# Fitting a helical minibinder to a phosphatase surface

How does a small protein grip a surface that offers exposed hydrocarbon in one place, charged side chains in another, and bare backbone in between? Nonpolar groups need to be covered, while polar groups need a partner to replace the water they lose. This is the problem posed by the catalytic domain of a dual specificity phosphatase from Pelagimonas varians.

Target sequence: MGGKCVTVTPSAPKNSDPIVIHALPVGGGILALSTLPGAGGNYAGDIEHLSSWTPAIVITLATDAELSAAHAETLGADMQDKGARWVHFDIPANAIPERAGGETWEQVSERARRALKGGGRVVVLCGDQGARSAMVALRLMIETGAAPGDTKDRLANAQEAGIGNENQINWAKGAEQNMPLFMRHTQ

Starting binder, 68 residues: GPETVDELLARMERVIERLLEEQQGYFRLMHSLLVRYAAKIPPDDEELQEEVRGYIRQQIEEAEEFLQ

Predicted complex (target, then binder):
Amino acid sequence: MGGKCVTVTPSAPKNSDPIVIHALPVGGGILALSTLPGAGGNYAGDIEHLSSWTPAIVITLATDAELSAAHAETLGADMQDKGARWVHFDIPANAIPERAGGETWEQVSERARRALKGGGRVVVLCGDQGARSAMVALRLMIETGAAPGDTKDRLANAQEAGIGNENQINWAKGAEQNMPLFMRHTQ
Amino acid sequence: GPETVDELLARMERVIERLLEEQQGYFRLMHSLLVRYAAKIPPDDEELQEEVRGYIRQQIEEAEEFLQ
């Protein structure tokens, strides 16, 4: 997690809490970054916590191996039972997105951006220290085209915090090629 | 002729007013950004004018998809 985050779970204790959710205003909605449920030993409680957020979409970047190691193999079914759309877009540690589960990032992003533009909440789950979720968050911030200065500040914060390797940061920045020329911030 | 940038921005604002409050945030930010960009477009740069008009039309279509 680079820079400042807005949490949507005020007063939540940080010690033995089920999960840590860091929330960012993105594209008119809220993008939340979280670890996998069950890491603190209370999977069912973590599922309840996540579902109380009423997220429109839950995206996990965790690999099948990471889900298995976390005993979260039923995560998709559990979130769907709570009414959330489920996307498994696994990205290996230290990698950038490629096709996953028959979908491209562009297809997943379109659904996420639609939810955000409508004022909805999108949760991104990751099985590590959050480099992959930070990369995805940065890409989504650019792709939504919120205030240009706001996007630049968030990029600077991510780079200052050292989240993600250079390939991951460059991939996220590559979203600027999808923006209209008049909105791009580079020369 | 085609709608001007100003006419499109006015139409965009009218569509935004019809959205639920929770749906307005993104489009109001984008409208504000586009107003600022429109003020900086040279009047004789028709290619840039058309690019901006096209983008505003896209924003209107996206906002209209939320209307019920």

Every structure and every effect on binding described here is a computational prediction, not a measurement. Each step mutates the best design so far, called the reference, and is compared with it.

## Helix 2 and the end of helix 3

Problem: What happens on changing binder leucine 33 to valine and tyrosine 37 to phenylalanine?

Solution: The score is essentially level, and the reference stays. In helix 2, Leu33 rests against target Pro148 and Met183, which the shorter valine only grazes. Phe37 keeps the tyrosine's contact with target Phe182 and trades Met183 for Thr186. A ring without its hydroxyl seems adequate in this pairing.

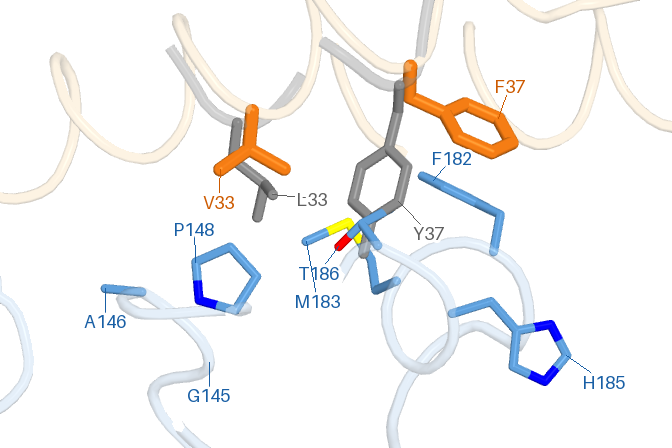
Tyrosine 37 to phenylalanine and leucine 33 to valine near target Pro148, Phe182, Met183 and Thr186, with old side chains gray, new ones orange and target residues blue. Each close-up shows one of several predicted models, with close polar atoms joined by dashes; a bond that most other predictions lack is treated as absent in the text.

Problem: How does binder phenylalanine 66 to leucine fare?

Solution: It is computed to be unfavorable. Phe66, in helix 3, lies across Arg114, Lys117 and Gly118 of a target helix, and the leucine variant cannot be placed reliably. A flat ring probably suits the opening left by glycine and the long stems of the basic residues.

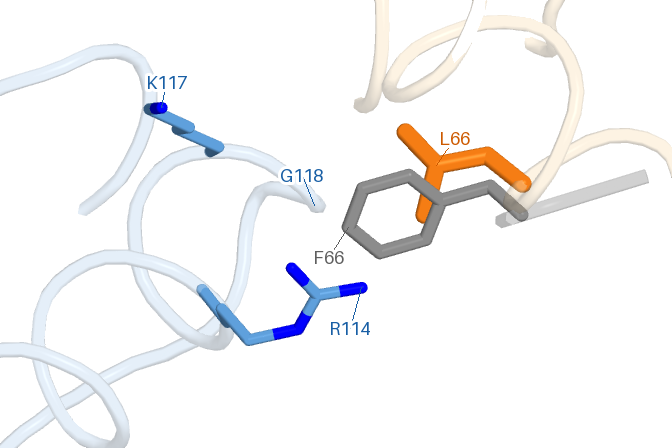
Phenylalanine 66 to leucine beside target Arg114, Lys117 and Gly118.

Problem: What of binder glutamate 22 to serine with tyrosine 26 to phenylalanine?

Solution: The variant is predicted to bind more weakly. In helix 2, Glu22 skims target Gly118 and Gly119, while Tyr26 leans on target Gly27 and Lys117. The variant's position is uncertain. The missing hydroxyl may matter, but the two mutations cannot be separated.

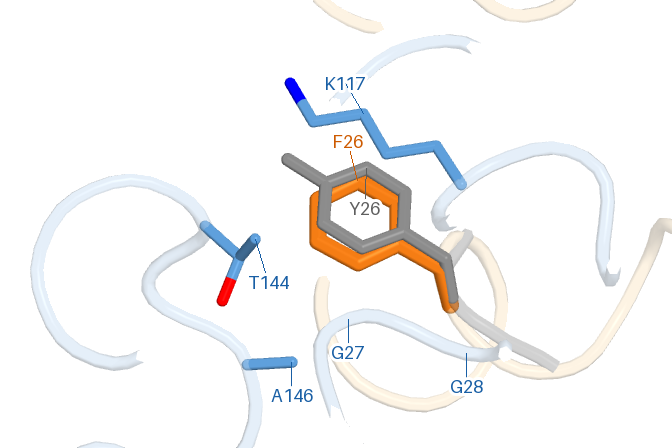
Tyrosine 26 to phenylalanine among target Gly27, Lys117, Thr144 and Ala146.

## Around target Phe182

Problem: What follows from binder valine 52 to leucine and glutamate 65 to aspartate?

Solution: The modelled interface improves greatly, and this becomes the reference. Both sit in helix 3. Leu52 meets target Phe182 as valine does, while the shorter Asp65 gives up a salt bridge to target Arg114. Binder Ile41, Leu48 and Glu51 gain contacts with target Phe182, Leu181 and Pro180 respectively, and binder Met30 leaves Met183. The binder may settle more closely around Phe182, though neither mutation can be credited alone.

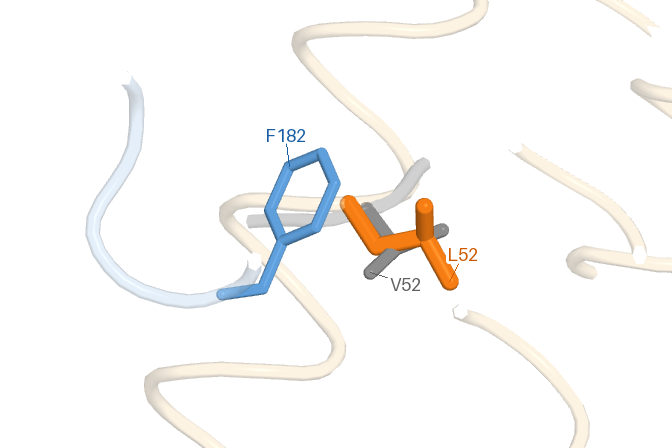
Valine 52 to leucine beside target Phe182.

Problem: Suppose binder leucine 33 goes to glutamate and isoleucine 41 to proline?

Solution: The computed effect is about neutral, so neither is kept. Leu33 by now only brushes target Met183, and Ile41, in a loop, touches Phe182. Neither replacement holds a lasting contact, which suggests that both positions are peripheral here.

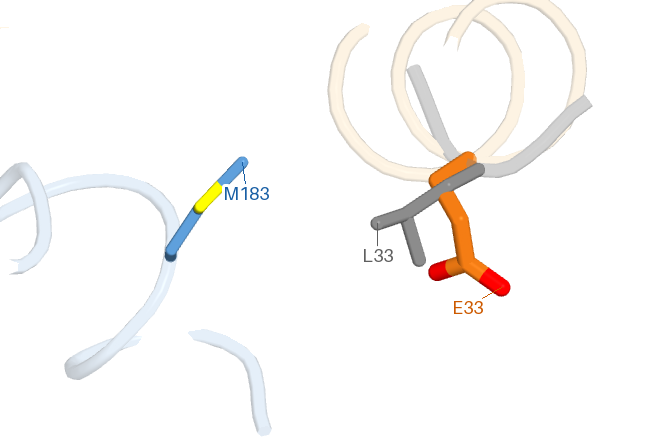
Leucine 33 to glutamate near target Met183.

Problem: Where does binder glutamate 51 to leucine lead?

Solution: The variant is expected to be a much weaker binder. Glu51 lies along target Pro180, Leu181 and Phe182 and hydrogen-bonds to the backbone of the latter two. With leucine, no dependable arrangement emerges. The carboxylate probably accepts bonds from amide groups exposed at the start of a target helix, which hydrocarbon cannot do.

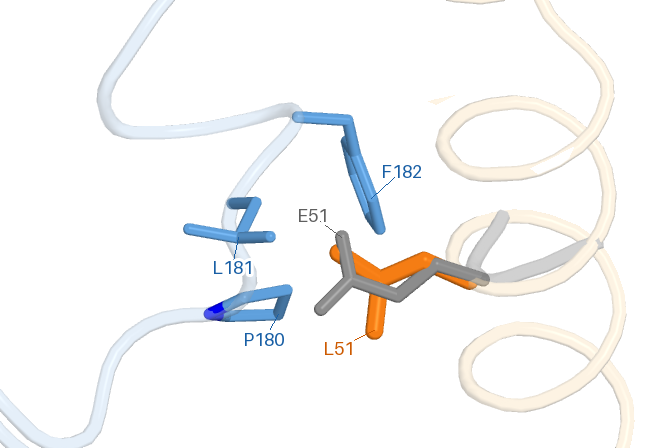
Glutamate 51 to leucine, laid onto the earlier design's pose, with target Pro180, Leu181 and Phe182.

Problem: How do binder glutamine 23 to tryptophan and tyrosine 37 to valine compare with the reference?

Solution: They are far inferior by the score. Gln23, in helix 2, sits against target Gly118. Tyr37 covers target Phe182, Met183 and Thr186 and hydrogen-bonds to Gln187. The variant has no trustworthy placement; tryptophan may crowd one patch, valine may uncover the other, or both.

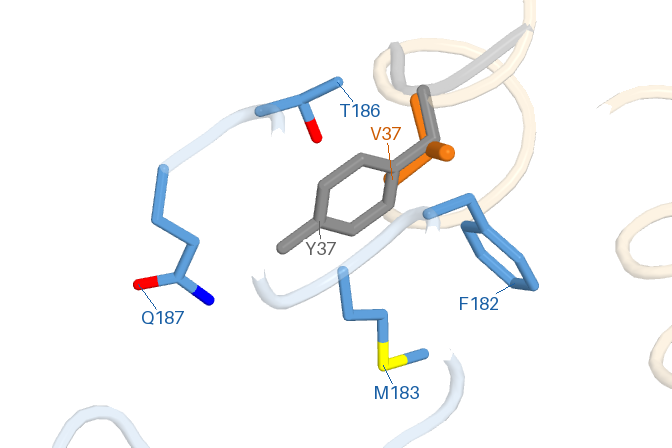
Tyrosine 37 to valine, laid onto the earlier design's pose, with target Phe182, Met183, Thr186 and Gln187.

## Helix 3 and its neighbours

Problem: What comes of binder aspartate 65 to leucine with phenylalanine 66 to tryptophan?

Solution: The modelled interface deteriorates sharply. Asp65 only grazes target Arg114, while Phe66 spans Arg114, Lys117 and Gly118. The pair removes a negative charge and adds bulk beside this basic patch. Either could explain why the model no longer settles on a binding position.

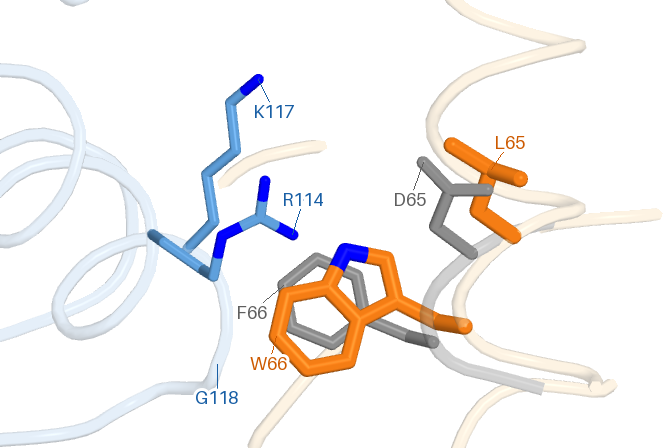
Phenylalanine 66 to tryptophan and aspartate 65 to leucine beside target Arg114, Lys117 and Gly118.

Problem: And binder glutamate 51 to arginine with phenylalanine 66 to isoleucine?

Solution: This is computed to be strongly unfavorable, and the variant's position is unresolved. Arginine cannot accept hydrogen bonds from the target backbone at Leu181 and Phe182, and isoleucine offers no flat face to Gly118. Both losses echo earlier single mutations, though their shares here are unknown.

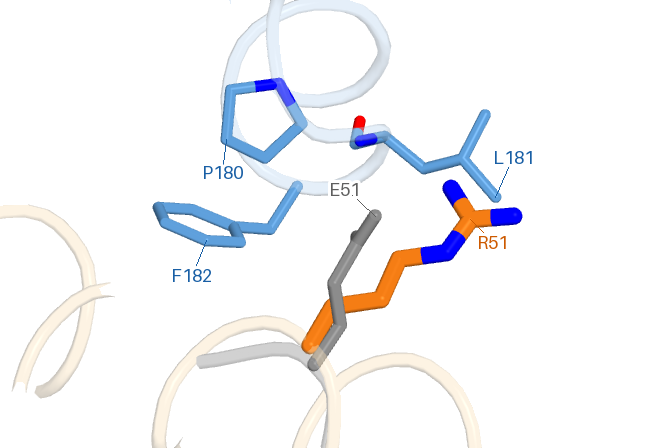
Glutamate 51 to arginine, laid onto the earlier design's pose, with target Pro180, Leu181 and Phe182.

Problem: What does binder leucine 52 to methionine do?

Solution: Predicted binding is about unchanged, and leucine stays. Methionine also rests on target Phe182. Binder Met30 regains target Met183, while binder Tyr37 loses its bond to Gln187. Either nonpolar side chain appears to serve against the ring.

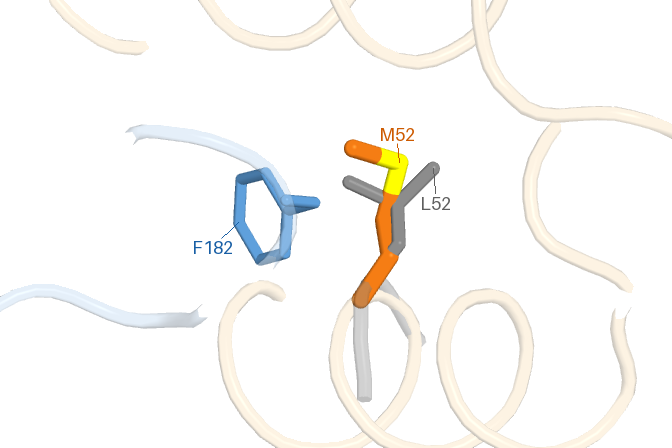
Leucine 52 to methionine beside target Phe182.

Problem: What about binder phenylalanine 66 to tryptophan alone?

Solution: It is inferior by the score. Tryptophan keeps the contacts with target Arg114, Lys117 and Gly118. Elsewhere, binder Met30 reaches target Gly145 and binder Tyr37 lets go of Gln187, so the larger ring may shift the binder. The setback is smaller than when Leu65 accompanies it, suggesting that leucine adds a cost in that pair.

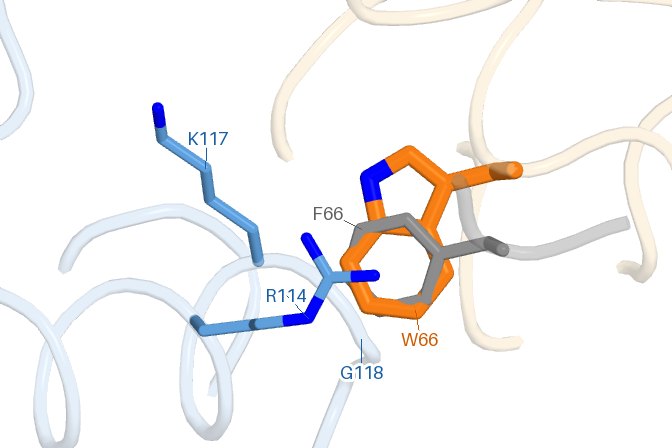
Phenylalanine 66 to tryptophan against target Arg114, Lys117 and Gly118.

Problem: What results from binder phenylalanine 27 to tyrosine and glutamate 62 to leucine?

Solution: The variant is predicted to bind far more weakly and cannot be positioned with confidence. Phe27, in helix 2, has only glancing contact with target Lys117, whereas Glu62, in helix 3, forms a salt bridge to it. Leaving the lysine without that partner is a plausible cause, but the added hydroxyl may contribute.

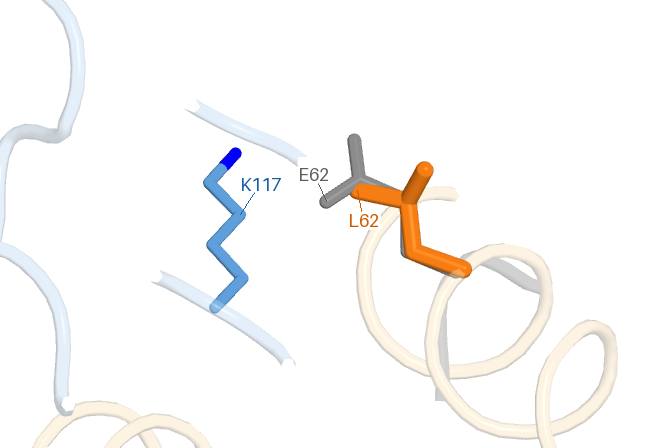
Glutamate 62 to leucine beside target Lys117.

## The Ala146 loop and the Leu181 backbone

Problem: How does the design respond to binder leucine 29 to glutamine?

Solution: It is expected to be a much stronger binder and becomes the reference. Leu29, in helix 2, has no lasting target contact. Glutamine lightly touches Gly28 and Ala146 in the target's loops, and binder Met30 returns to Met183. A polar amide may suit this rim better, but such small contacts do not explain so large a gain.

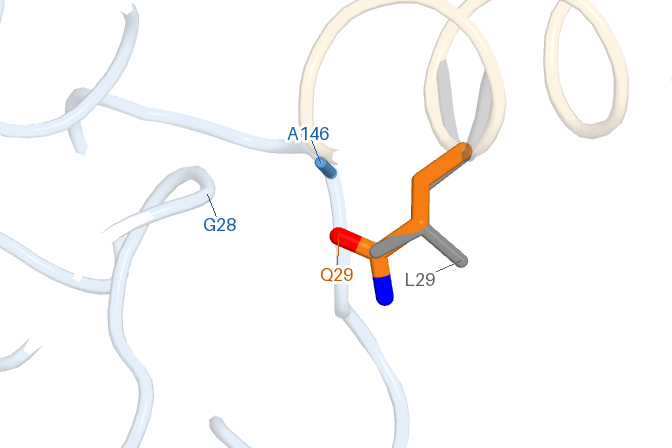
Leucine 29 to glutamine near target Gly28 and Ala146.

Problem: What is the effect of binder glutamate 51 to aspartate with glutamate 61 to arginine?

Solution: The pair is computed to be favorable, and both are carried forward. Asp51 keeps the backbone hydrogen bonds to target Leu181 and Phe182 but no longer touches Pro180. Binder Glu47 gains Leu181, and binder Met30 loses Met183. Position 61, in helix 3, has no persistent target contact either way. The shorter acid may hold the backbone with less flexibility, although an indirect effect of Arg61 remains possible.

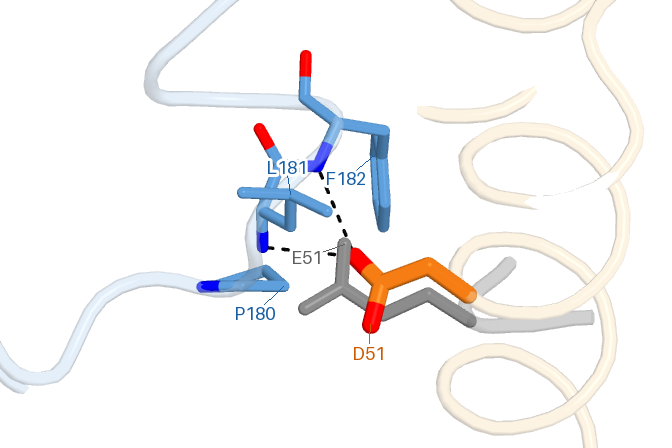
Glutamate 51 to aspartate beside target Pro180, Leu181 and Phe182.

Problem: How do binder glutamate 47 to arginine and aspartate 51 to alanine fare?

Solution: The modelled interface deteriorates. Arg47, in helix 3, still meets target Leu181, but Ala51 loses the hydrogen bonds and scarcely reaches Leu181 and Phe182. Binder Tyr26, Met30 and Leu33 also part from target Ala146. The lost carboxylate at 51 is the likelier cause, though it is not isolated.

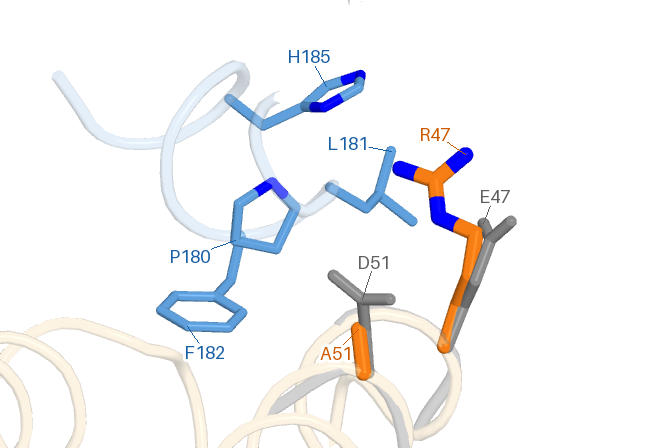
Aspartate 51 to alanine and glutamate 47 to arginine near target Pro180, Leu181, Phe182 and His185.

Problem: What if binder glutamine 29 and aspartate 51 both go to phenylalanine?

Solution: The variant is far inferior by the score, with no reliable placement. In the reference, Gln29 rests on target Ala146 and Asp51 bonds to the backbone of Leu181 and Phe182. Rings cannot supply that polar chemistry and may crowd either site.

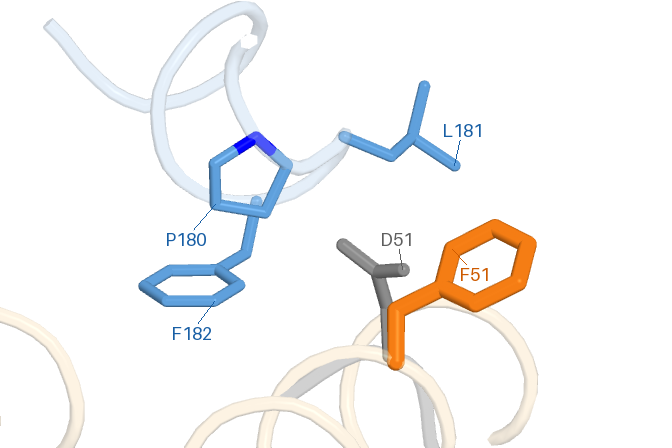
Aspartate 51 to phenylalanine, laid onto the earlier design's pose, with target Pro180, Leu181 and Phe182.

## The whole interface

The best design carries Gln29, Asp51, Leu52, Arg61 and Asp65. It is predicted to bind far more tightly than the start, with a confidently modelled interface.

Final sequence: GPETVDELLARMERVIERLLEEQQGYFRQMHSLLVRYAAKIPPDDEELQEDLRGYIRQQIREAEDFLQ

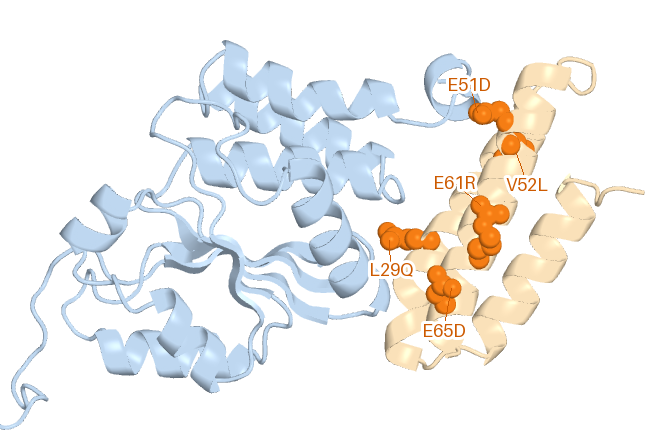
The final complex, with the target pale blue, the binder pale orange and side chains that differ from the start as orange spheres.

What does this target want? The predictions favor a nonpolar cradle for its Phe182, built from binder Leu34, Tyr37, Leu48, Tyr55 and a leucine or methionine at 52. Beside it they favor a carboxylate at binder position 51 to meet the backbone of Leu181 and Phe182; every variant without one fares worse.

At the target's basic helix, they favor binder Phe66 over both leucine and tryptophan and, less certainly, Glu62 opposite Lys117. Near the target's Ala146 loop they favor a polar Gln29, and the best design keeps Tyr26, which hydrogen-bonds to the backbone of target Thr144. Binder positions 33 and 41 appear tolerant. The predictions warn against trading the acids at 51, 62 and 65 for hydrocarbon, most clearly at 51, and against assuming that a larger ring makes a better contact.